# Nanobody substitutions against a NYN domain protein

Target, a NYN domain-containing protein from Coluteocarpeae: MATYIAYCNTSVFWDVNDFPVPEGRAIREIVESALEKQGYNWDASITVYGDKDPFSPEETAEAQLTFVERSAKFWRLEKMLVDIHLLAVDNPKPYDNPTAVMLVAKNSKESAEFFDYLERLGFSGFQVLLVVPDDLNAAEVPVPDVALAWRWTNLLENGDPIPTAEYEALVDQRPDCCVQLVSDDEDDDDCCEDDC

Starting nanobody: DVQLVESGGGVVQPGGSLRLSCVASGYTLSDANVGWYRQAPGKEREKVAHIKISGRTKYADSAKGRFTISRDESKNTVYLQMNSLRPEDTAAYYCRAEEPPPFIGYWGQGTLVTVSS

Here is the predicted structure of the unmutated complex.
């Protein structure tokens, strides 16, 4: 029995404070071009997060955008997490009804729980797609193991994701001490706090 | 004409071991990310392990330390070695192969694992 992913439901979650839409570009065009090039359903839902809505009512209607206003980065990520979780609840069988989630948002050490959630989501069968900054230092800000990732400039220029081997190397830069120390001996001991 | 065939299931006592095999015909499994999934009666199907084209593996928390996924390219086969089996591991086990984008996914028909006294 074969399943074709090219027709999966795709939802995009974009923080415009992290990744502002370049002047003269349309947010839906950027998304659709990158998704179509990689074989995902380009007719995606788009939720945008920011401290202020940068779109006119005409732009919002034409691009079919949902805007979520949150002034602080932490609250934008928290709201994004809730919205993704609700999508996951609505799609409990991602291997039967392929579902893609594209995140255009920056990670931080303060967001480690959010990115752990993304890895669990991907493992459960969702197609997780991620945009990372051009100057990403994965040793300082870990990246999750996801289906595809784009550097910001490549997303804008040609829609080419980071080659798989290159991205896997970035995932492997996560500090080992924090990961290994959490495994077996977890009770109330903060083994990782001093050496990371 | 792609076909995935699972085998190796059976009845085993708690603490026992089984090795599942997923053999492909009409398709080269080393060209795919391959996962093992299971579905217990009345439950949703869940992934227990996968092996990516690169050879990287990942496991569900419930399987970590007890199950090992591996690939034998010469036999076009992916294995799931299951050790220290528990009654909650009782399920139909399915192999799934999929290519990176654009994904084309293939399922096997499943093999039943029963862990009981």
């Amino acid at each position: 029995m074969a399943t074709y992913i090219a027709y999966c439901n795709t939802s995009v979650f974009w923080d415009v404070n992290d990744f502002p839409v370049p002047e003269g570009r349309a947010i839906r065009e950027i998304v659709e071009s990158a998704l179509e090039k990689q074989g995902y359903n380009w007719d995606a839902s788009i939720t945008v997060y920011g401290d202020k809505d940068p779109f006119s009512p005409e732009e919002t209607a034409e691009a079919q955008l949902t805007f979520v206003e949150r002034s602080a980065k932490f609250w934008r990520l928290e709201k994004m997490l809730v919205d993704i979780h609700l999508l996951a609840v609505d799609n409990p069988k991602p291997y039967d009804n392929p579902t893609a989630v594209m995140l255009v948002a920056k990670n931080s050490k303060e967001s480690a729980e959010f990115f752990d959630y993304l890895e669990r989501l991907g493992f459960s069968g969702f197609q997780v797609l991620l945009v990372v900054p051009d100057d990403l230092n994965a040793a300082e800000v870990p990246v999750p193991d996801v289906a595809l990732a784009w550097r910001w400039t490549n997303l804008l220029e040609n829609g080419d994701p980071i080659p798989t081997a290159e991205y896997e190397a970035l995932v492997d830069q996560r500090p080992d001490c924090c990961v290994q120390l959490v495994s077996d001996d977890e009770d109330d001991d903060d083994c990782c706090e001093d050496d990371c | 004409d792609v076909q995935l065939v699972e085998s190796g299931g059976g009845v085993v006592q708690p603490g026992g071991s089984l090795r599942l095999s997923c053999v492909a015909s009409g398709y080269t499994l080393s060209d795919a990310n391959v996962g093992w999934y299971r579905q217990a009666p009345g439950k949703e199907r869940e992934k227990v392990a996968h092996i990516k084209i690169s050879g990287r593996t990942k496991y569900a928390d419930s399987a970590k330390g007890r199950f090992t996924i591996s690939r034998d390219e010469s036999k076009n086969t992916v294995y799931l070695q299951m050790n220290s089996l528990r009654p909650e591991d009782t399920a139909a086990y399915y192999c799934r192969a999929e290519e990176p984008p654009p994904f084309i996914g293939y399922w096997g028909q499943g093999t039943l694992v029963t862990v009981s006294s």

The site spans the target's N-terminal strand and nearby Y40 and Q127, the loop around Y95, a helix carrying E119 and F123, and an acidic patch formed by D145, E168 and D172. The binder's CDR3 runs along the strand, CDR2 faces the acidic patch and F123, and framework residues touch Y95 and F123. Numbering is sequential along each chain rather than by an antibody scheme.

Nothing here is measured: all structures and effects on binding are model predictions. Each candidate is made from, and compared with, the best design so far, called the baseline.

## Candidate 1

Changing R to S at position 56 and I to S at position 104 is expected to hurt. Binder R56 lies against target E168 and forms a salt bridge with D172, whereas serine holds no lasting contact. Binder S104 only grazes target Y4, where isoleucine packed, and binder F103 loses its backbone hydrogen bond to target I5. Either substitution could be responsible, and neither is kept.

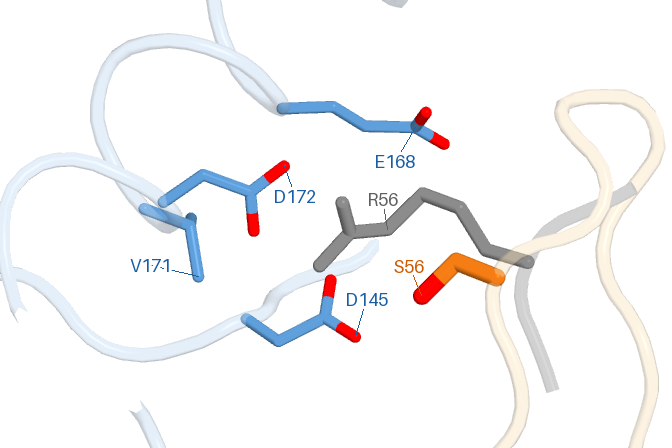
R to S at position 56 near target D145, E168 and D172, with the old side chain gray, the new one orange and target residues blue. Here and below, any dashes link polar atoms that lie close in one sampled model; the description keeps to bonds found in a majority of the models.

## Candidate 2

With I to G at position 104, the nanobody is predicted to bind worse. Packing on target Y4 fades, binder F103 comes away from target I5, and binder G105 loses its backbone hydrogen bond to target T3. A second consecutive glycine may leave CDR3 too flexible to pair with the strand. The baseline stands.

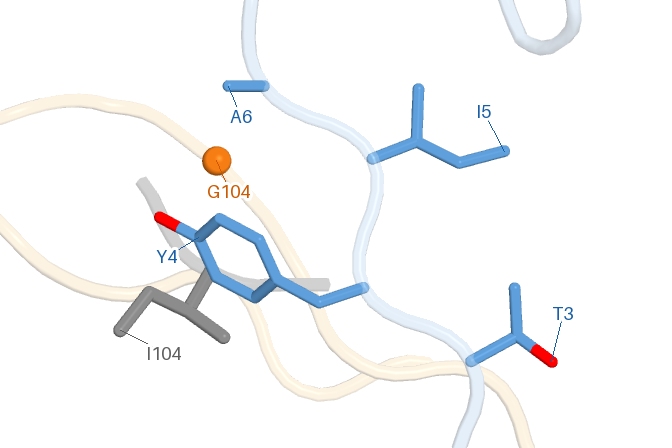
I to G at position 104, beside target T3, Y4 and I5.

## Candidate 3

S to Q at position 54, with R to S at position 96, underperforms in silico. Binder Q54 rests on target T164 and E168 but lacks serine's hydrogen bond to E168. Binder S96 cannot replace arginine's hydrogen bond to the target's Y95 backbone. Either loss could matter, and both substitutions are dropped.

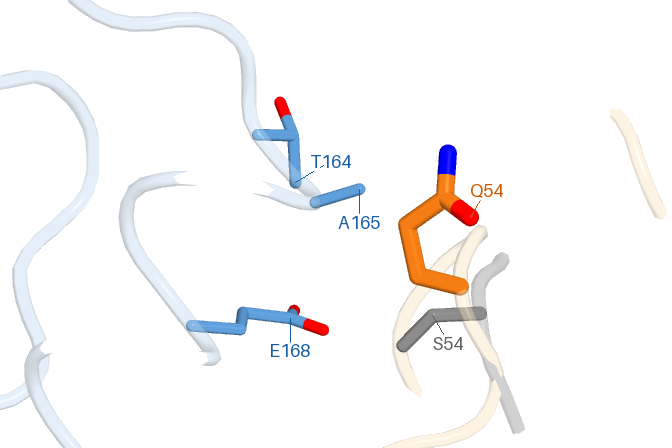
S to Q at position 54, near target T164 and E168.

## Candidate 4

The pairing of S to A at position 54 and R to Y at position 56 is computed to be strongly unfavorable. Binder A54 still touches target E168 and bonds to it through the backbone. Binder Y56 hydrogen-bonds to target R174, giving up the D172 salt bridge, and binder D61 loses its bridge to target R120. Less positive charge facing the acidic patch plausibly contributes. The baseline stays.

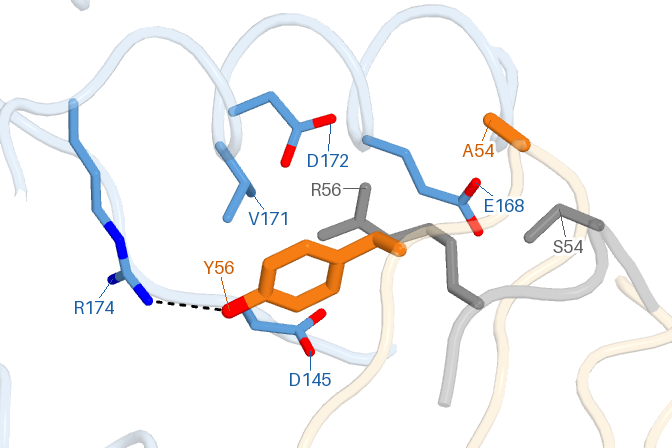
R to Y at position 56 and S to A at position 54, with target E168, D172 and R174.

## Candidate 5

Substituting P to L at position 101 and G to Q at position 105 is expected to hurt. The pose shifts: binder residue 101 leaves target Y40 for L148 and P161, and Q105 lacks glycine's backbone bond to target T3. Framework links to target F123 and R120 suffer too. Proline may help shape CDR3, though its role is not isolated. Neither change is kept.

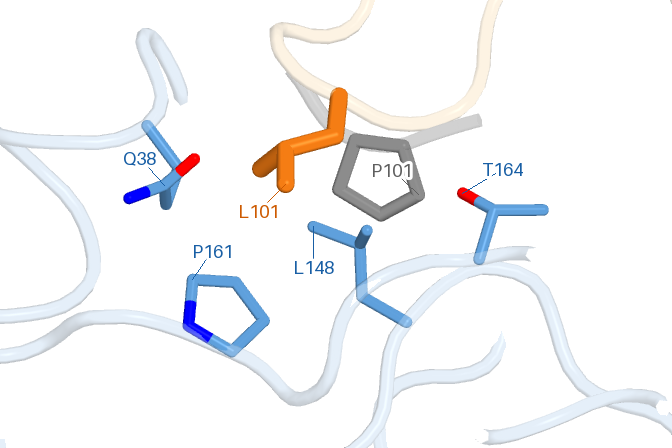
P to L at position 101, with the old binder laid onto the new pose, near target L148 and P161.

## Candidate 6

A candidate with K to Y at position 52 and Y to W at position 106 is predicted to bind much worse. Binder Y52 cannot keep lysine's salt bridge to target D145, although binder K58 picks up that partner. Binder W106 sits on target A2, as tyrosine did. The lost charge is the likelier cause, but both substitutions are discarded.

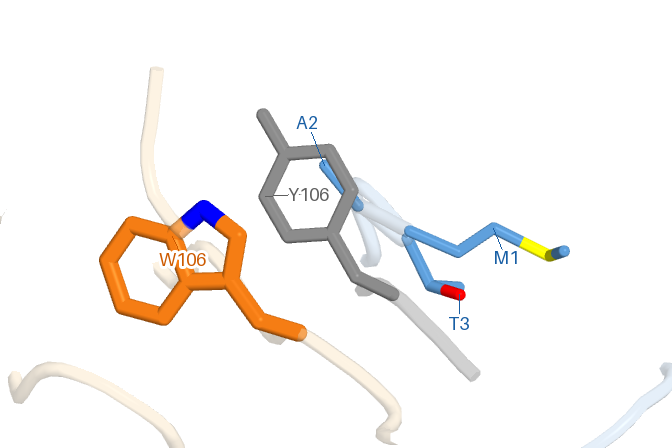
Y to W at position 106, beside target M1, A2 and T3.

## Candidate 7

K to S at position 52 and F to W at position 103 together underperform in silico. The binder's residue 52 again loses its bridge to target D145. Binder W103 lands on target A147, abandoning phenylalanine's contacts with I5, Y40 and Q127, perhaps because the larger ring fits poorly there. The baseline is unchanged.

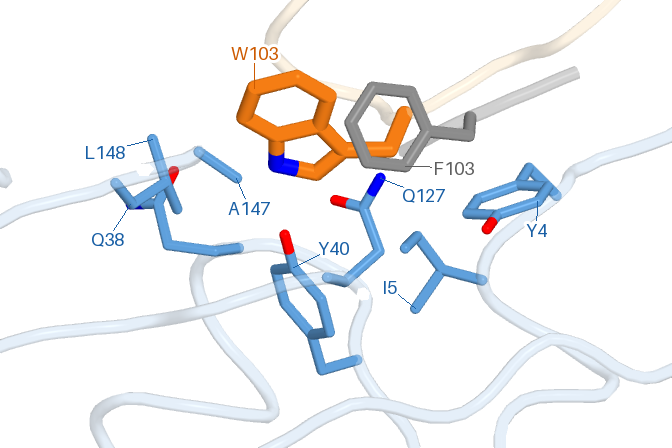
F to W at position 103, among target I5, Y40, Q127 and A147.

## Candidate 8

I to A at position 104 is computed to be roughly neutral. Alanine scarcely reaches target Y4, and binder F103 loses its hold on target I5. Glycine caused similar losses and fared worse, so backbone flexibility may matter more here than side-chain bulk. The baseline keeps isoleucine.

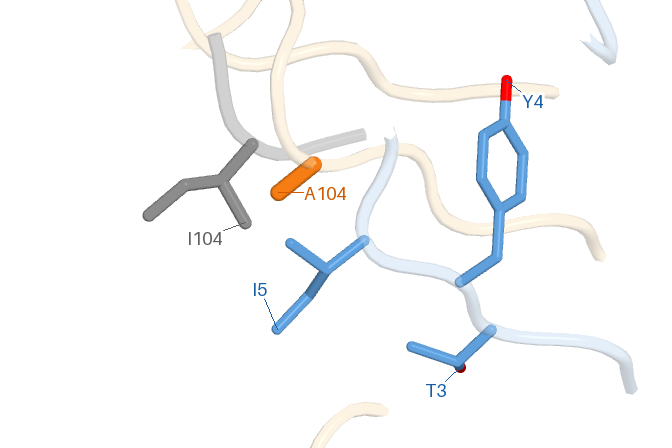
I to A at position 104, beside target T3, Y4 and I5.

## Candidate 9

Changing S to T at position 54 and Y to L at position 59 is expected to help. Binder T54 keeps the hydrogen bond to target E168 and, with its extra methyl group, packs on T164 and E168. Binder K52 gains a salt bridge to E168, although F103 loses its hold on target I5. Binder residue 59 only brushes target F123 either way, making threonine the likelier contributor. This becomes the baseline.

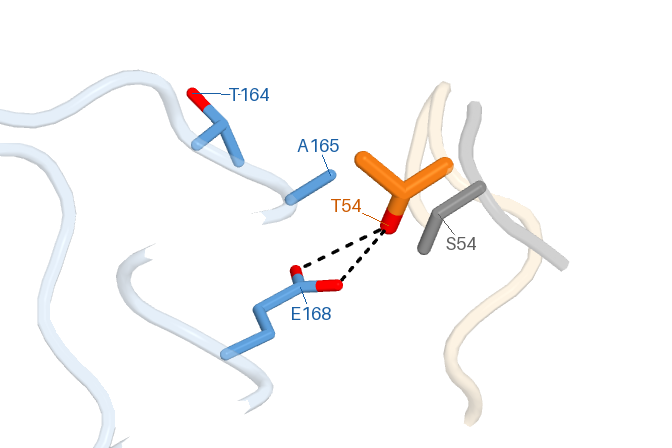
S to T at position 54, near target T164, A165 and E168.

## Candidate 10

G to L at position 105 outperforms the baseline in silico. Glycine has no stable target contact by this stage, while leucine packs on target P98, a suitably nonpolar partner. Binder E98 gains a hydrogen bond to target Q127, and binder W107 one to target D96, suggesting that the loop settles more closely. Leucine is carried forward.

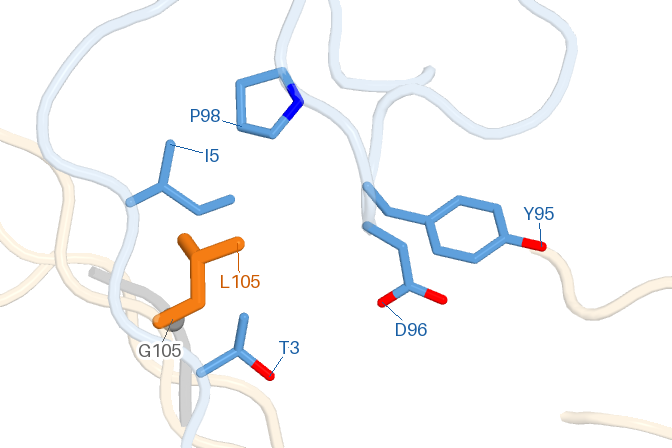
G to L at position 105, near target Y95, D96 and P98.

## Candidate 11

With L to I at position 59 and F to L at position 103, predicted binding is about the same. Binder residue 59 remains peripheral. Binder L103 trades phenylalanine's packing on target C8 and Y40 for P98, retains Q127, and makes a backbone hydrogen bond with A6. The exchange may simply balance out, and neither substitution is adopted.

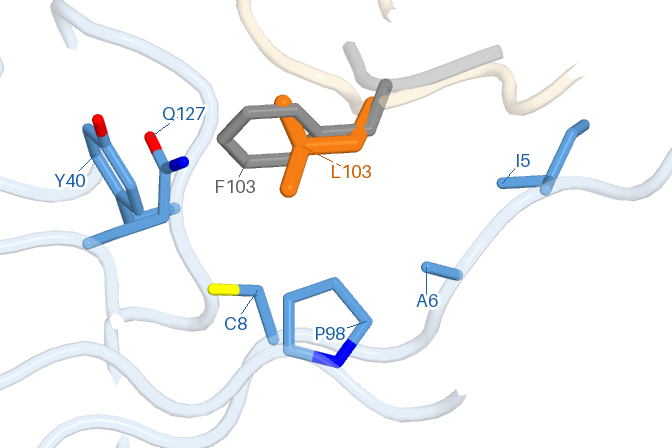
F to L at position 103, among target A6, C8, Y40, P98 and Q127.

## Candidate 12

T to S at position 54 plus R to H at position 56 is computed to be highly unfavorable. Binder S54 retains the hydrogen bond to target E168 but not threonine's packing, and binder K52 loses its E168 bridge. Histidine, shorter than arginine and mostly uncharged, touches E168 without bridging to target D172. Both changes plausibly loosen the hold on the acidic patch, and both are dropped.

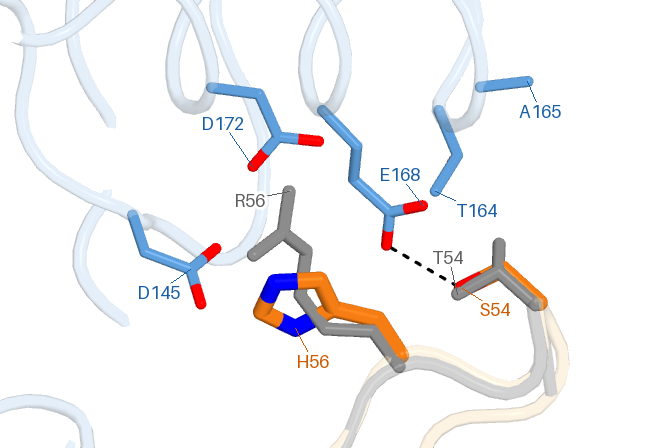
R to H at position 56 and T to S at position 54, with target T164, E168 and D172.

## Candidate 13

Reverting L to Y at position 59 makes little difference in silico. Both side chains barely reach target F123. This supports T54 as the source of the gain in candidate 9. Leucine stays in the baseline.

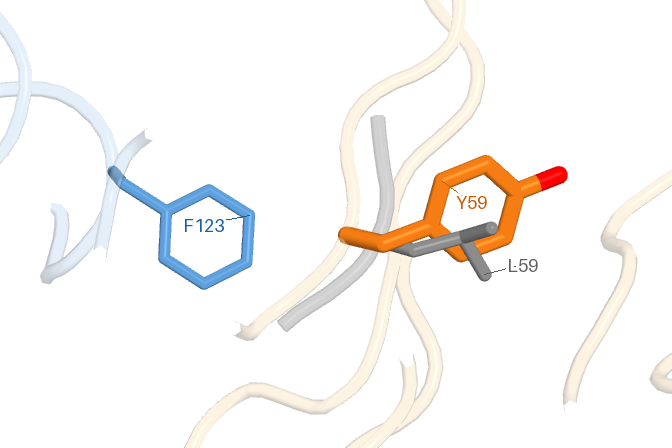
L to Y at position 59, near target F123.

## Candidate 14

K to A at position 58 with L to A at position 105 is expected neither to help nor to hurt. Binder A58 still touches target F123 but loses the E119 salt bridge, and A105 falls short of target P98. Meanwhile, binder E44, R45 and D61 regain polar links to target K93, Y95 and R120, respectively, which may compensate. The baseline holds.

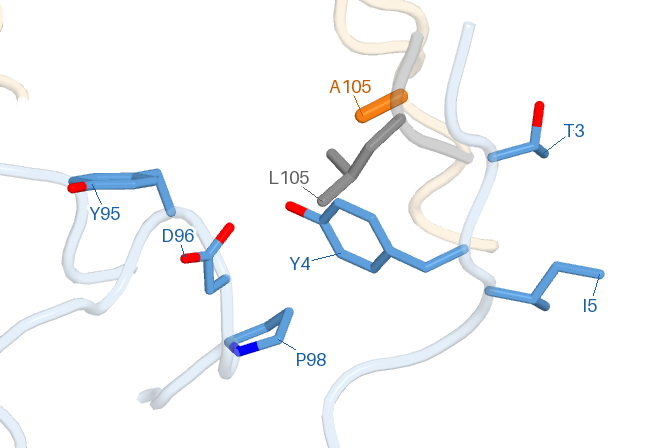
L to A at position 105, near target T3, Y4 and P98.

## Candidate 15

The combination of T to S at position 54 and L to S at position 105 is predicted to bind far worse. As in candidate 12, packing on target T164 disappears, along with the bridge from binder K52 to target E168. Binder S105 misses target P98, and W107 loses its bond to target D96. Alanine at 105 had similar contact losses yet was tolerated, so the cause may lie at position 54 or in serine's polarity at 105. Neither is kept.

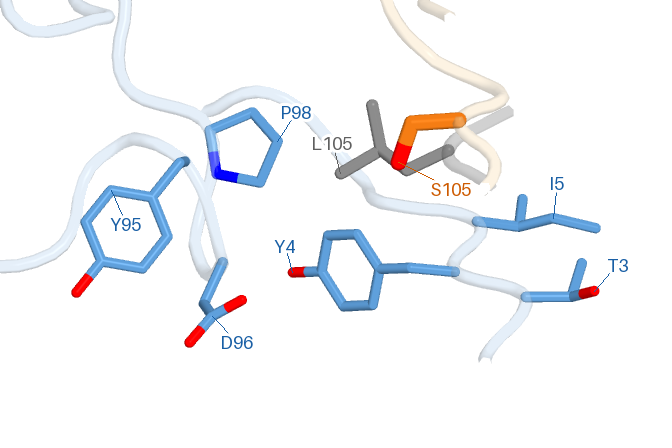
L to S at position 105, near target Y4, D96 and P98.

## Candidate 16

F to L at position 103 with Y to H at position 106 is computed to be favorable. Binder L103 makes a backbone bond with target A6 and packs on C8, P98 and Q127, leaving Y40. Where tyrosine only skimmed target A2, binder H106 packs on and hydrogen-bonds to T3, and W107 gains similar contacts with target Y4. L103 brought no gain in candidate 11, so histidine or the pairing may be responsible. Both enter the baseline.

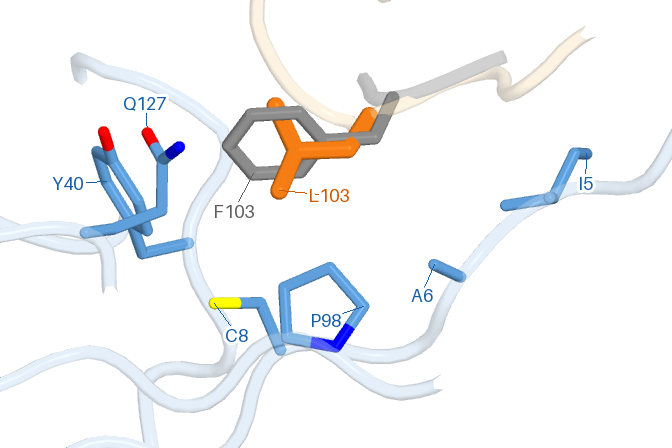
F to L at position 103, among target A6, C8, P98 and Q127.

## Candidate 17

R to Y at position 56 and H to Y at position 106 jointly underperform in silico. Binder R56 now bridges target D145 as well as D172; tyrosine touches both and hydrogen-bonds to D172, but brings no charge. Binder Y106 packs on target T3 without histidine's hydrogen bond, and W107 loses its bond to target Y4. Packing seems an inadequate replacement for these polar links, and the baseline remains.

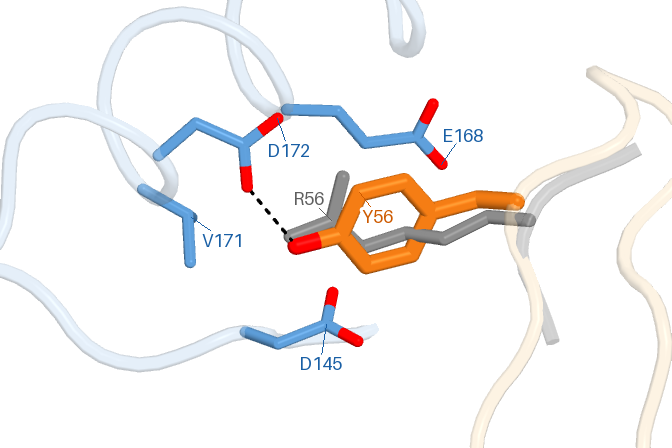
R to Y at position 56, facing target D145, E168 and D172.

## Candidate 18

Changing L to Y at position 59 and L to G at position 105 is expected to hurt badly. In this baseline, binder L105 makes a backbone bond with target Y4 and packs on Y4, A6, D96 and P98. Glycine keeps none of this, and binder L103 loses its bond to target A6. Since the change at 59 was neutral alone, glycine is the probable cause. Both are discarded.

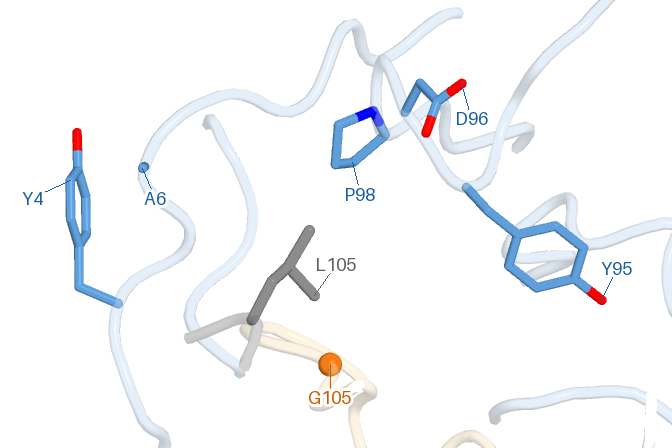
L to G at position 105, among target Y4, A6, D96 and P98.

## The resulting design

Candidate 16 is the best overall: DVQLVESGGGVVQPGGSLRLSCVASGYTLSDANVGWYRQAPGKEREKVAHIKITGRTKLADSAKGRFTISRDESKNTVYLQMNSLRPEDTAAYYCRAEEPPPLILHWGQGTLVTVSS

It carries S to T at position 54, Y to L at 59, F to L at 103, G to L at 105 and Y to H at 106. It is predicted to bind far better than the starting nanobody, with a confidently modelled interface.

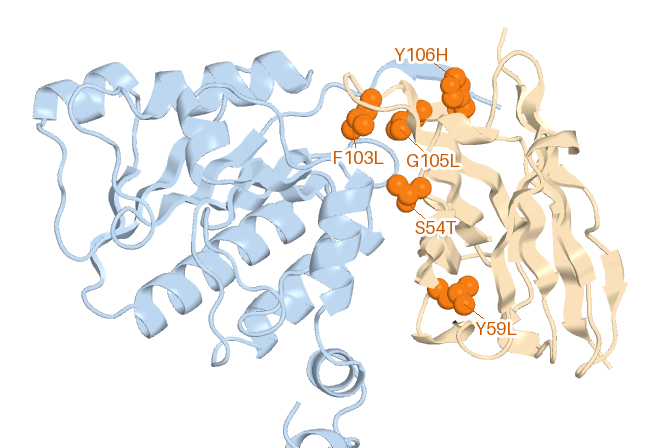
The final complex, target pale blue and binder pale orange, with side chains that differ from the start as orange spheres.

## What the predictions favor

At the target's acidic patch, the predictions favor long, positive side chains: binder K52 for D145 and E168, and R56 for D145 and D172. Every candidate replacing either fares worse, though always alongside another substitution. Between them, binder T54 offers both a hydroxyl for target E168 and packing on T164.

Along the target's N-terminal strand, they favor backbone pairing backed by moderate nonpolar side chains. Binder L103 and L105 pair with target A6 and Y4 and lean on P98, while H106 hydrogen-bonds to T3. Binder P101 covers target Y40, R96 and W107 engage target Y95, and K47 and H50 rest on target F123.

Binder position 59 is tolerant, and alanine appears acceptable at 58, 104 and 105 in the backgrounds tried. The predictions argue against glycine at 104 or 105 and against removing positive charge at 52 or 56. With less certainty, they also disfavor serine at 54, tryptophan at 103 and replacing the proline at 101.